# Fitting a minibinder to MlaB

A tryptophan stands out among the leucines of the largely helical site addressed here, on MlaB, the intermembrane phospholipid transport system binding protein of Gammaproteobacteria.

Target sequence: MSESLSWMQTGDTLALSGELDQVVLLPLWEMREEAVKGITCIDLSRVSRVDTGGLALLLHLIDLAKKQGNNVTLQGVNDKVYTLAKLYNLPADVLPR

Starting minibinder: SNEYDERLIERGFDALEEAVKEYKREGDKEAVEEAIEYAEEVLEELERRSREYADFFRALLAFLREPLIKMIQ

Folding the sequences together gives this model.
Amino acid sequence: MSESLSWMQTGDTLALSGELDQVVLLPLWEMREEAVKGITCIDLSRVSRVDTGGLALLLHLIDLAKKQGNNVTLQGVNDKVYTLAKLYNLPADVLPR
Amino acid sequence: SNEYDERLIERGFDALEEAVKEYKREGDKEAVEEAIEYAEEVLEELERRSREYADFFRALLAFLREPLIKMIQ
Repeated sequence: MSESLSWMQTGDTLALSGELDQVVLLPLWEMREEAVKGITCIDLSRVSRVDTGGLALLLHLIDLAKKQGNNVTLQGVNDKVYTLAKLYNLPADVLPR
Repeated sequence: SNEYDERLIERGFDALEEAVKEYKREGDKEAVEEAIEYAEEVLEELERRSREYADFFRALLAFLREPLIKMIQ
């Protein structure tokens, strides 16, 4: 079993750590409203793996923050996230910089 | 937590990912169509079993549905 996902808000940044995949996503899903409250940045630099479910959750978190009135940028995004977005032909602007 | 529901979700996302990879390699549109149908069946089963897991899968699948449909048109 791979490292579980954890998250922490520091200032206006939501930092994710571990694996952004499948079954480990549910705790973050359950806490999603609180996790994105007041943030303007999601930091992925400590995320080791990403799959389709993880990408979809990331997109949902970005959208959720926007509905709460905050535009979010991403930092620390690795090539795997971009590869997955390209795999699904997602527009470039779904991963805001 | 229910391991069965978690495995259903895992299989749903894995089927989509593998089908799209096969489509990109070999042009097999049917593989993607079948994976979309399978993901819908996973959602229907989750809806019968657990609102929590159904809401989770439905919300995430929504970001992929239109891109997938457009890809194979």

The 73-residue binder met the target through helices 1 and 3, the latter covering that tryptophan, W29. Each round edited the template, the best design so far, which only an improvement replaced. All structures and effects on binding were computed, so they are presumably reasonable guesses, not measurements.

## Round 1: E10L + F63D

Binder E10 touched target Q22, and F63 lay against target L59, H60 and D63. The sequence containing E10L + F63D was predicted to bind more loosely. The leucine still reached Q22, but the new aspartate only hydrogen-bonded to H60, probably sacrificing nonpolar packing.

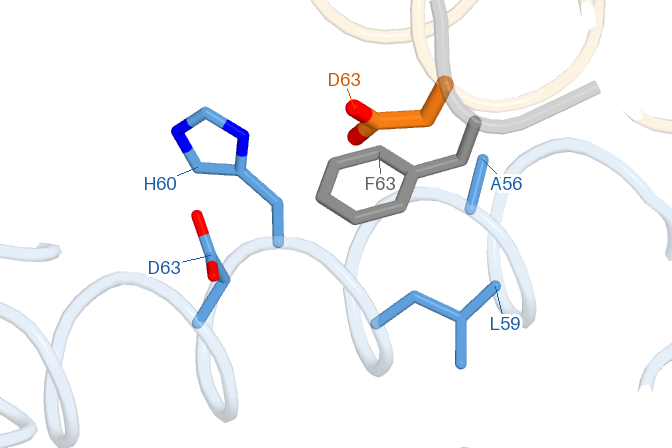
F63D, old side chain gray and new orange, with target A56, L59, H60 and D63 in blue. These views use one predicted model apiece and draw its polar contacts as dashes; the description keeps to bonds found in a majority of the models.

## Round 2: D14L + Y53K

Binder D14 hydrogen-bonded to target Q22, and Y53 rested on target L26. The binder was altered by D14L + Y53K, and its predicted grip stayed about the same. L14 made no lasting contact, while K53 still met L26, so both bond and ring seemed dispensable.

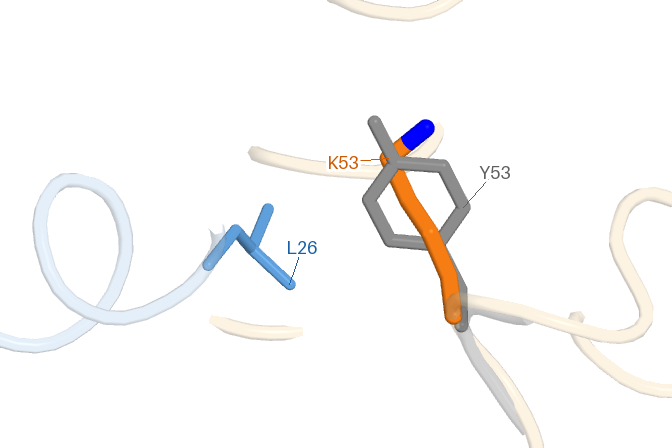
Y53K beside target L26.

## Round 3: D14H + K24I

Binder D14 bonded to target Q22, while K24 hydrogen-bonded to target N89 and the backbone of K86 and L87. Following D14H + K24I, predicted binding was weaker. All those bonds vanished, though I24 touched L87. Since D14 had seemed expendable, losing the lysine probably mattered more.

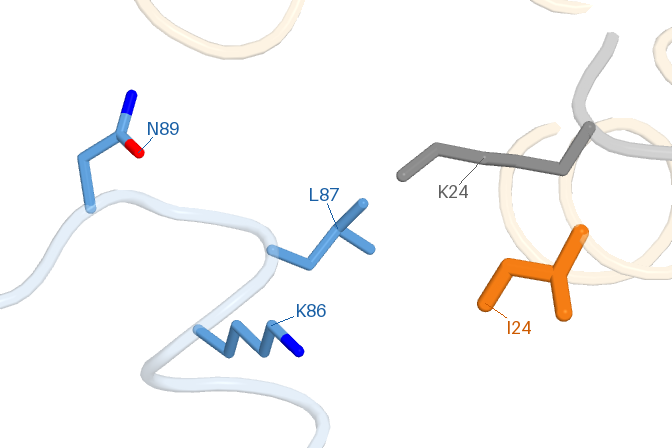
K24I with target K86, L87 and N89.

## Round 4: E17Q

Binder E17 hydrogen-bonded to target T52. The sequence containing E17Q was predicted to bind more tightly and became the template. Glutamine kept the bond, and likely helped by removing a negative charge near target D51.

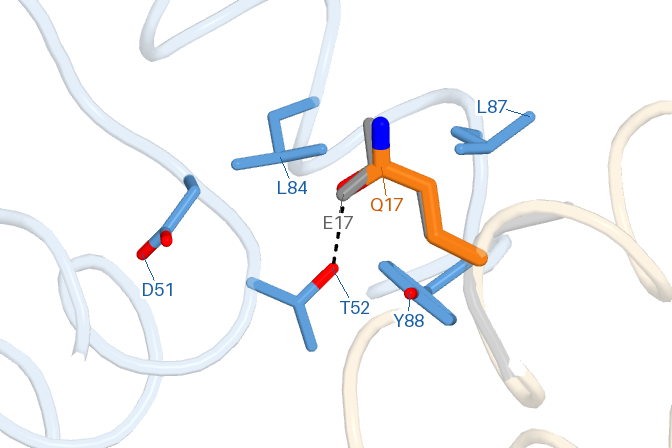
E17Q with target D51, T52, L84, L87 and Y88.

## Round 5: N2L

Binder N2 had no stable contact with the target. N2L greatly loosened the modelled grip. Leucine made no stable contact either; elsewhere, binder E6 gained target V23 and binder D14 lost its bond. These shifts did not explain so large a drop.

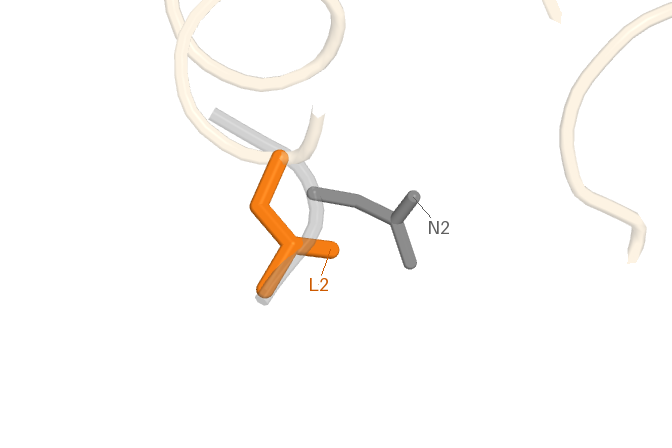
N2L, with no target residue close enough to draw.

## Round 6: L16R + F56L + L68P

Binder L16 grazed target Y88, L68 leaned on it, and F56 covered target L25, L26 and W29. Following L16R + F56L + L68P, predicted binding was far weaker. The binder could not be placed reliably. Proline may have disrupted helix 3, though any of the edits could have contributed.

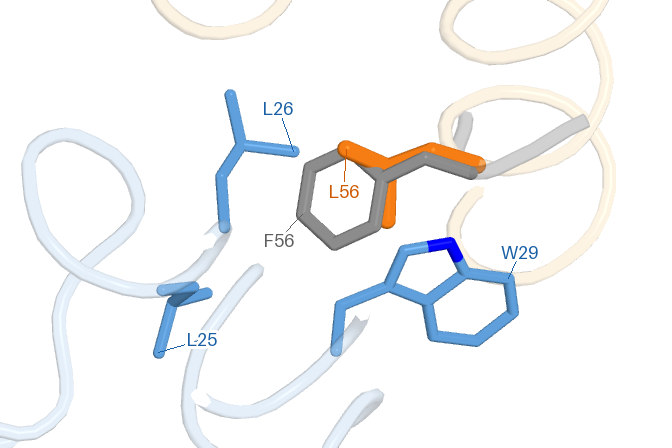
F56L, laid onto the earlier design's pose, with target L25, L26 and W29.

## Round 7: Q17S + F56V + L68W

Binder Q17, F56 and L68 met the target at T52, the W29 patch and Y88, respectively. The sequence containing Q17S + F56V + L68W was predicted to bind far more loosely. Its placement was uncertain, leaving no contacts to interpret; valine was perhaps too short, or tryptophan too bulky.

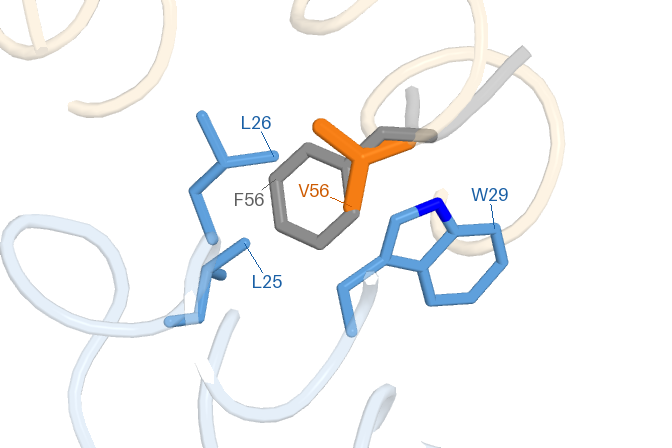
F56V with target L25, L26 and W29.

## Round 8: E52R + F56M + L68I

Binder E52 sat near the like-charged target E30, with F56 on the target's W29 patch and L68 on its Y88. E52R + F56M + L68I tightened the predicted grip, and all three entered the template. R52 formed a salt bridge with E30 and touched target L26, while M56 and I68 kept their predecessors' partners. Relieved repulsion plausibly helped, but no edit was tested alone.

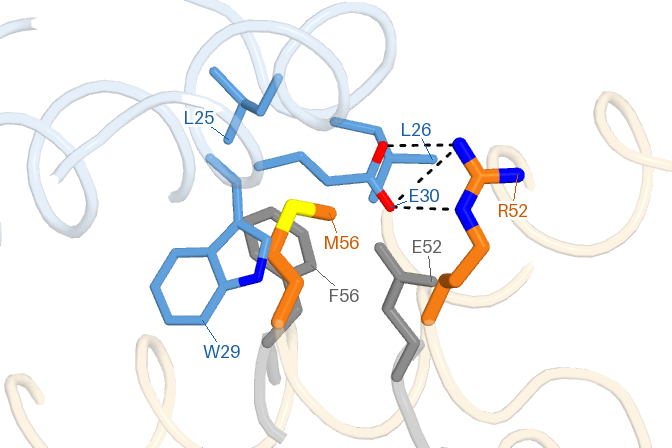
F56M and E52R with target L25, L26, W29 and E30.

## Round 9: Q17E + A19G + M56F

Binder Q17 bonded to target T52, A19 lacked a steady partner, and M56 covered the target's W29 patch. Following Q17E + A19G + M56F, predicted binding weakened. The restored residues kept those contacts, but binder D14 lost its bond. The returning charge likely hurt, and glycine may have destabilized helix 1.

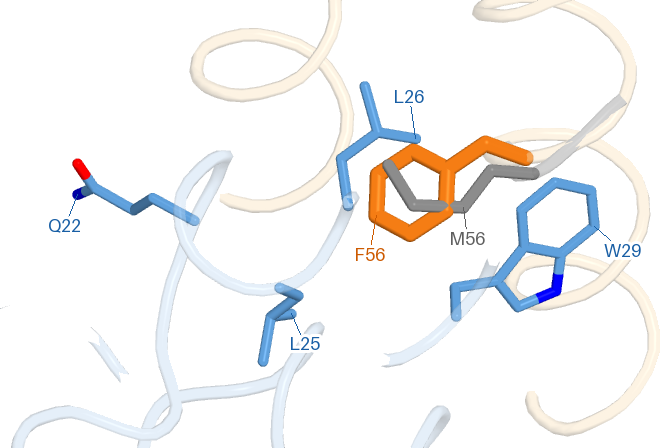
M56F with target Q22, L25, L26 and W29.

## Round 10: F13D + F63L

Binder F13 lay across target Q22, T52 and G53, and F63 across target L59, H60 and D63. The sequence containing F13D + F63L was predicted to bind much more loosely. L63 packed against target A56, L59 and H60. D13 bonded to the G53 backbone but approached target D51, a repulsion that was the likelier culprit.

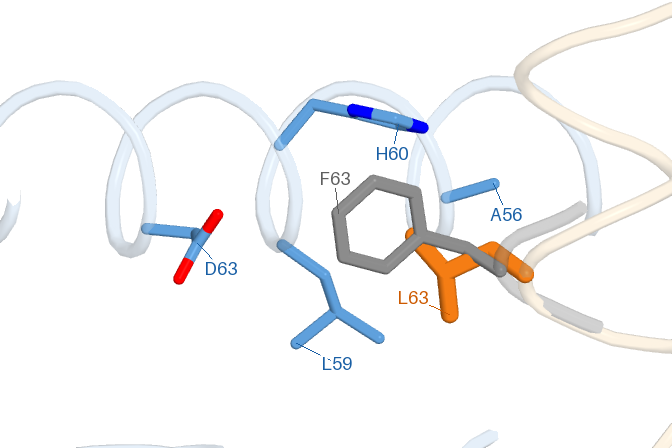
F63L with target A56, L59, H60 and D63.

## Round 11: E6F + I9T + M56E

Binder E6 touched target V23, I9 brushed target Q22, and M56 covered target L25, L26 and W29. E6F + I9T + M56E loosened the computed grip. F6 and T9 kept the old contacts, while E56 bonded to the L26 backbone but lost L25. A carboxylate probably suited this greasy patch poorly.

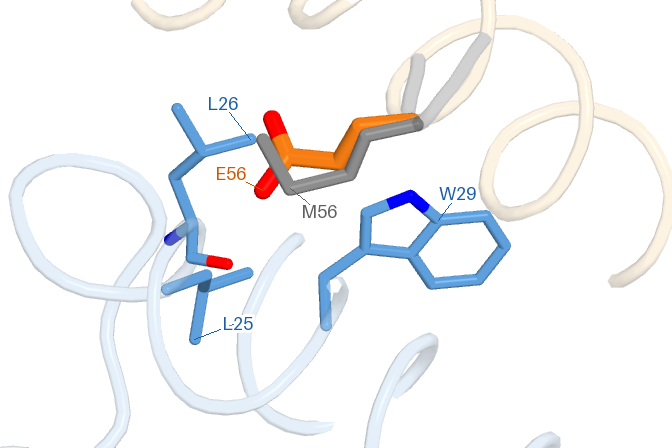
M56E with target L25, L26 and W29.

## Round 12: E10A

Binder E10 rested against target Q22 and V23. Following E10A, the binder was predicted to bind about as strongly as before. Alanine still touched Q22 and bonded to it through the backbone, suggesting that the long side chain added little.

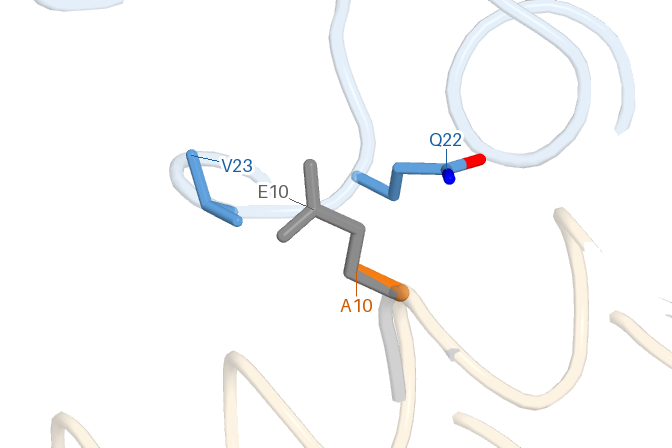
E10A with target Q22 and V23.

## Round 13: F13T

Binder F13 spanned target Q22, T52 and G53. The sequence containing F13T was predicted to bind more loosely. Threonine hydrogen-bonded to Q22 and touched T52 but missed G53. A broad ring presumably covered the flat surface at this glycine better.

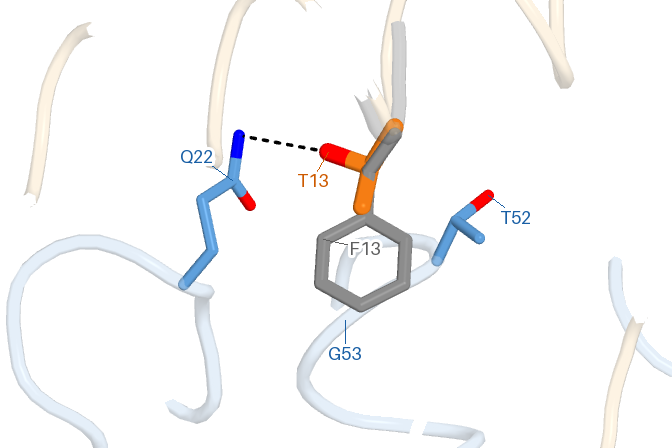
F13T with target Q22, T52 and G53.

## Round 14: E10I + F13L + L16H

Binder E10 touched target Q22 and V23, F13 spanned target Q22, T52 and G53, and L16 skimmed target Y88. E10I + F13L + L16H sharply loosened the predicted grip. I10 and H16 kept similar contacts, but L13 reached only Q22. That again implicated the missing ring, although the other edits may have added to the loss.

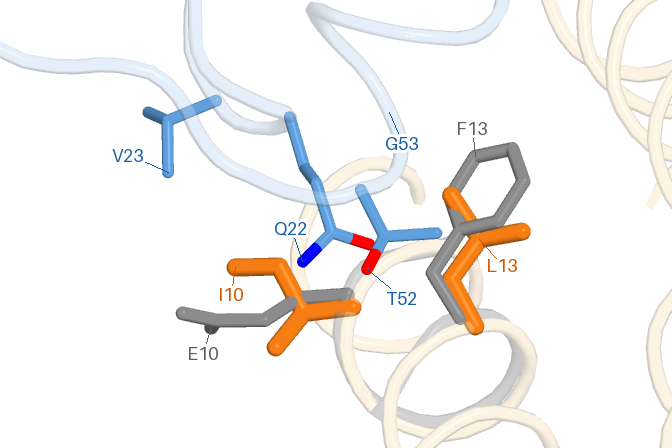
F13L and E10I with target Q22, V23, T52 and G53.

## Round 15: D55N

Binder D55 only grazed target W29. Following D55N, predicted binding was about as strong as before. Asparagine was equally peripheral, so the charge apparently mattered little.

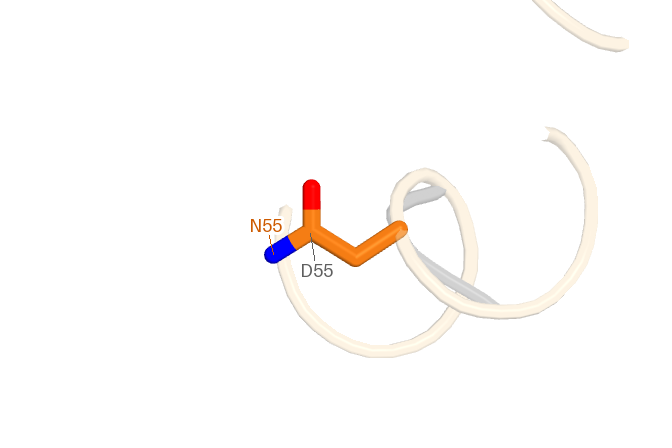
D55N, with no target residue near enough to show.

## Round 16: R52I

Binder R52 touched target L26 and paired with target E30. The sequence containing R52I bound with essentially unchanged predicted tightness, and the template kept arginine. Isoleucine packed against both without a salt bridge, suggesting that any benefit here in round 8 had not required a positive charge.

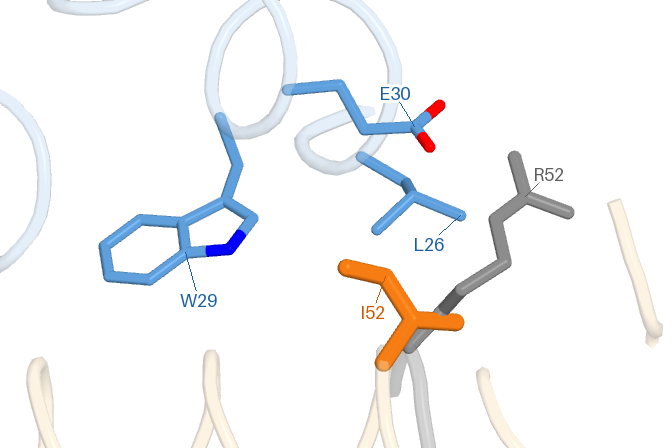
R52I with target L26, W29 and E30.

## Round 17: Y53H + F63I

Binder Y53 rested on target L26, and F63 on target L59, H60 and D63. Y53H + F63I tightened the predicted grip, and both joined the template. H53 kept L26, while I63 held L59 and H60 but left D63. The smaller side chains may have fitted better, though the contacts gave no clear reason and neither edit was isolated.

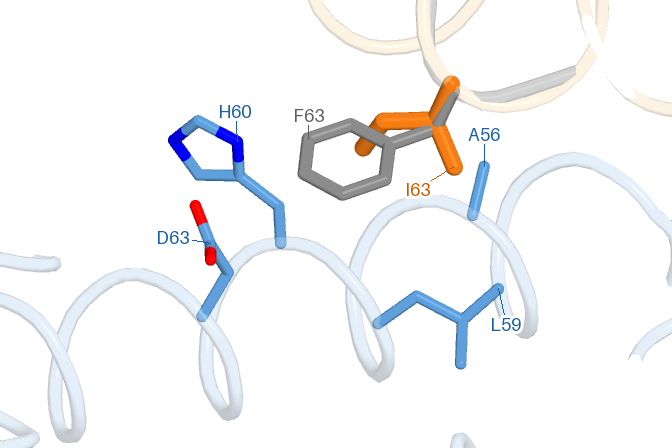
F63I with target A56, L59, H60 and D63.

## Round 18: L60V + M71Y

Binder L60 sat on target A56 and L57, and M71 on target Y88 and N89. Following L60V + M71Y, predicted binding was much weaker. V60 kept its partners, but Y71 lost Y88 and binder K24 lost its N89 bond. Tyrosine may have crowded that corner, and valine is less favorable than leucine in a helix.

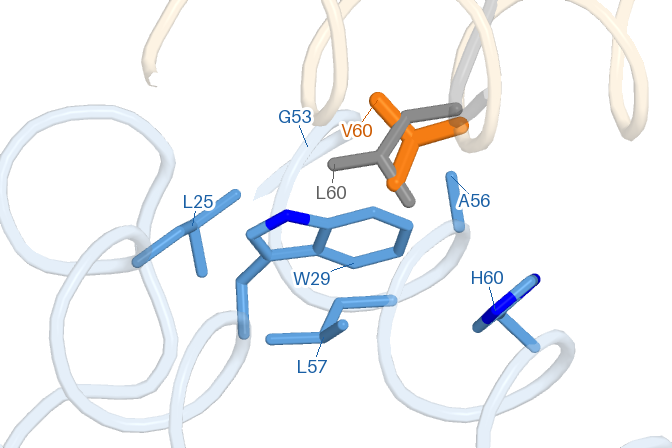
L60V with target L25, W29, G53, A56, L57 and H60.

## The final design: E17Q + E52R + Y53H + F56M + F63I + L68I

The best design came from round 17. Its interface was modelled with confidence, and it was predicted to bind far better than the starting design.

Final sequence: SNEYDERLIERGFDALQEAVKEYKREGDKEAVEEAIEYAEEVLEELERRSRRHADMFRALLAILREPIIKMIQ

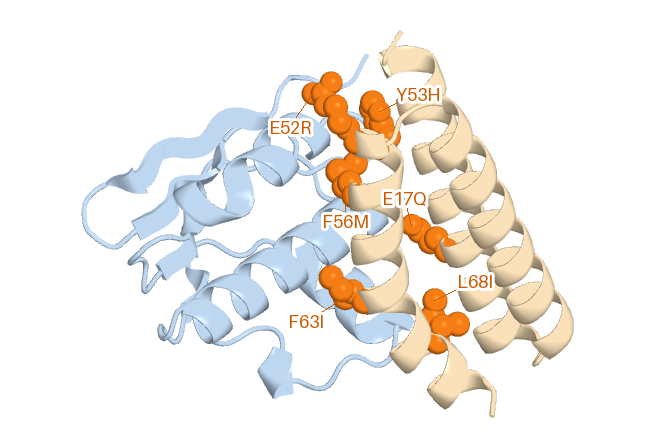
The final complex, target pale blue and binder pale orange, with side chains that differ from the start as orange spheres.

## What MlaB wants from a binder

On binder helix 1, the predictions favored phenylalanine at 13 over target T52 and G53, a neutral hydrogen-bonding residue at 17, and probably lysine at 24 to reach target K86, L87 and N89.

On helix 3, they favored nonpolar side chains: methionine at 56 against target W29, leucine at 60 over target A56 and L57, isoleucine at 63 on target L59 and H60, and isoleucine at 68 with methionine at 71 around target Y88. These preferences came from combined edits and were less certain individually. Binder position 52 accepted arginine or isoleucine, and 10 and 55 each tolerated losing their charge.

The predictions argued against acidic residues facing target E30, D51 or the nonpolar patches, against shrinking binder F13, and tentatively against glycine or proline within the helices. They also disfavored leucine at binder position 2, so even residues away from the interface were not always free to change.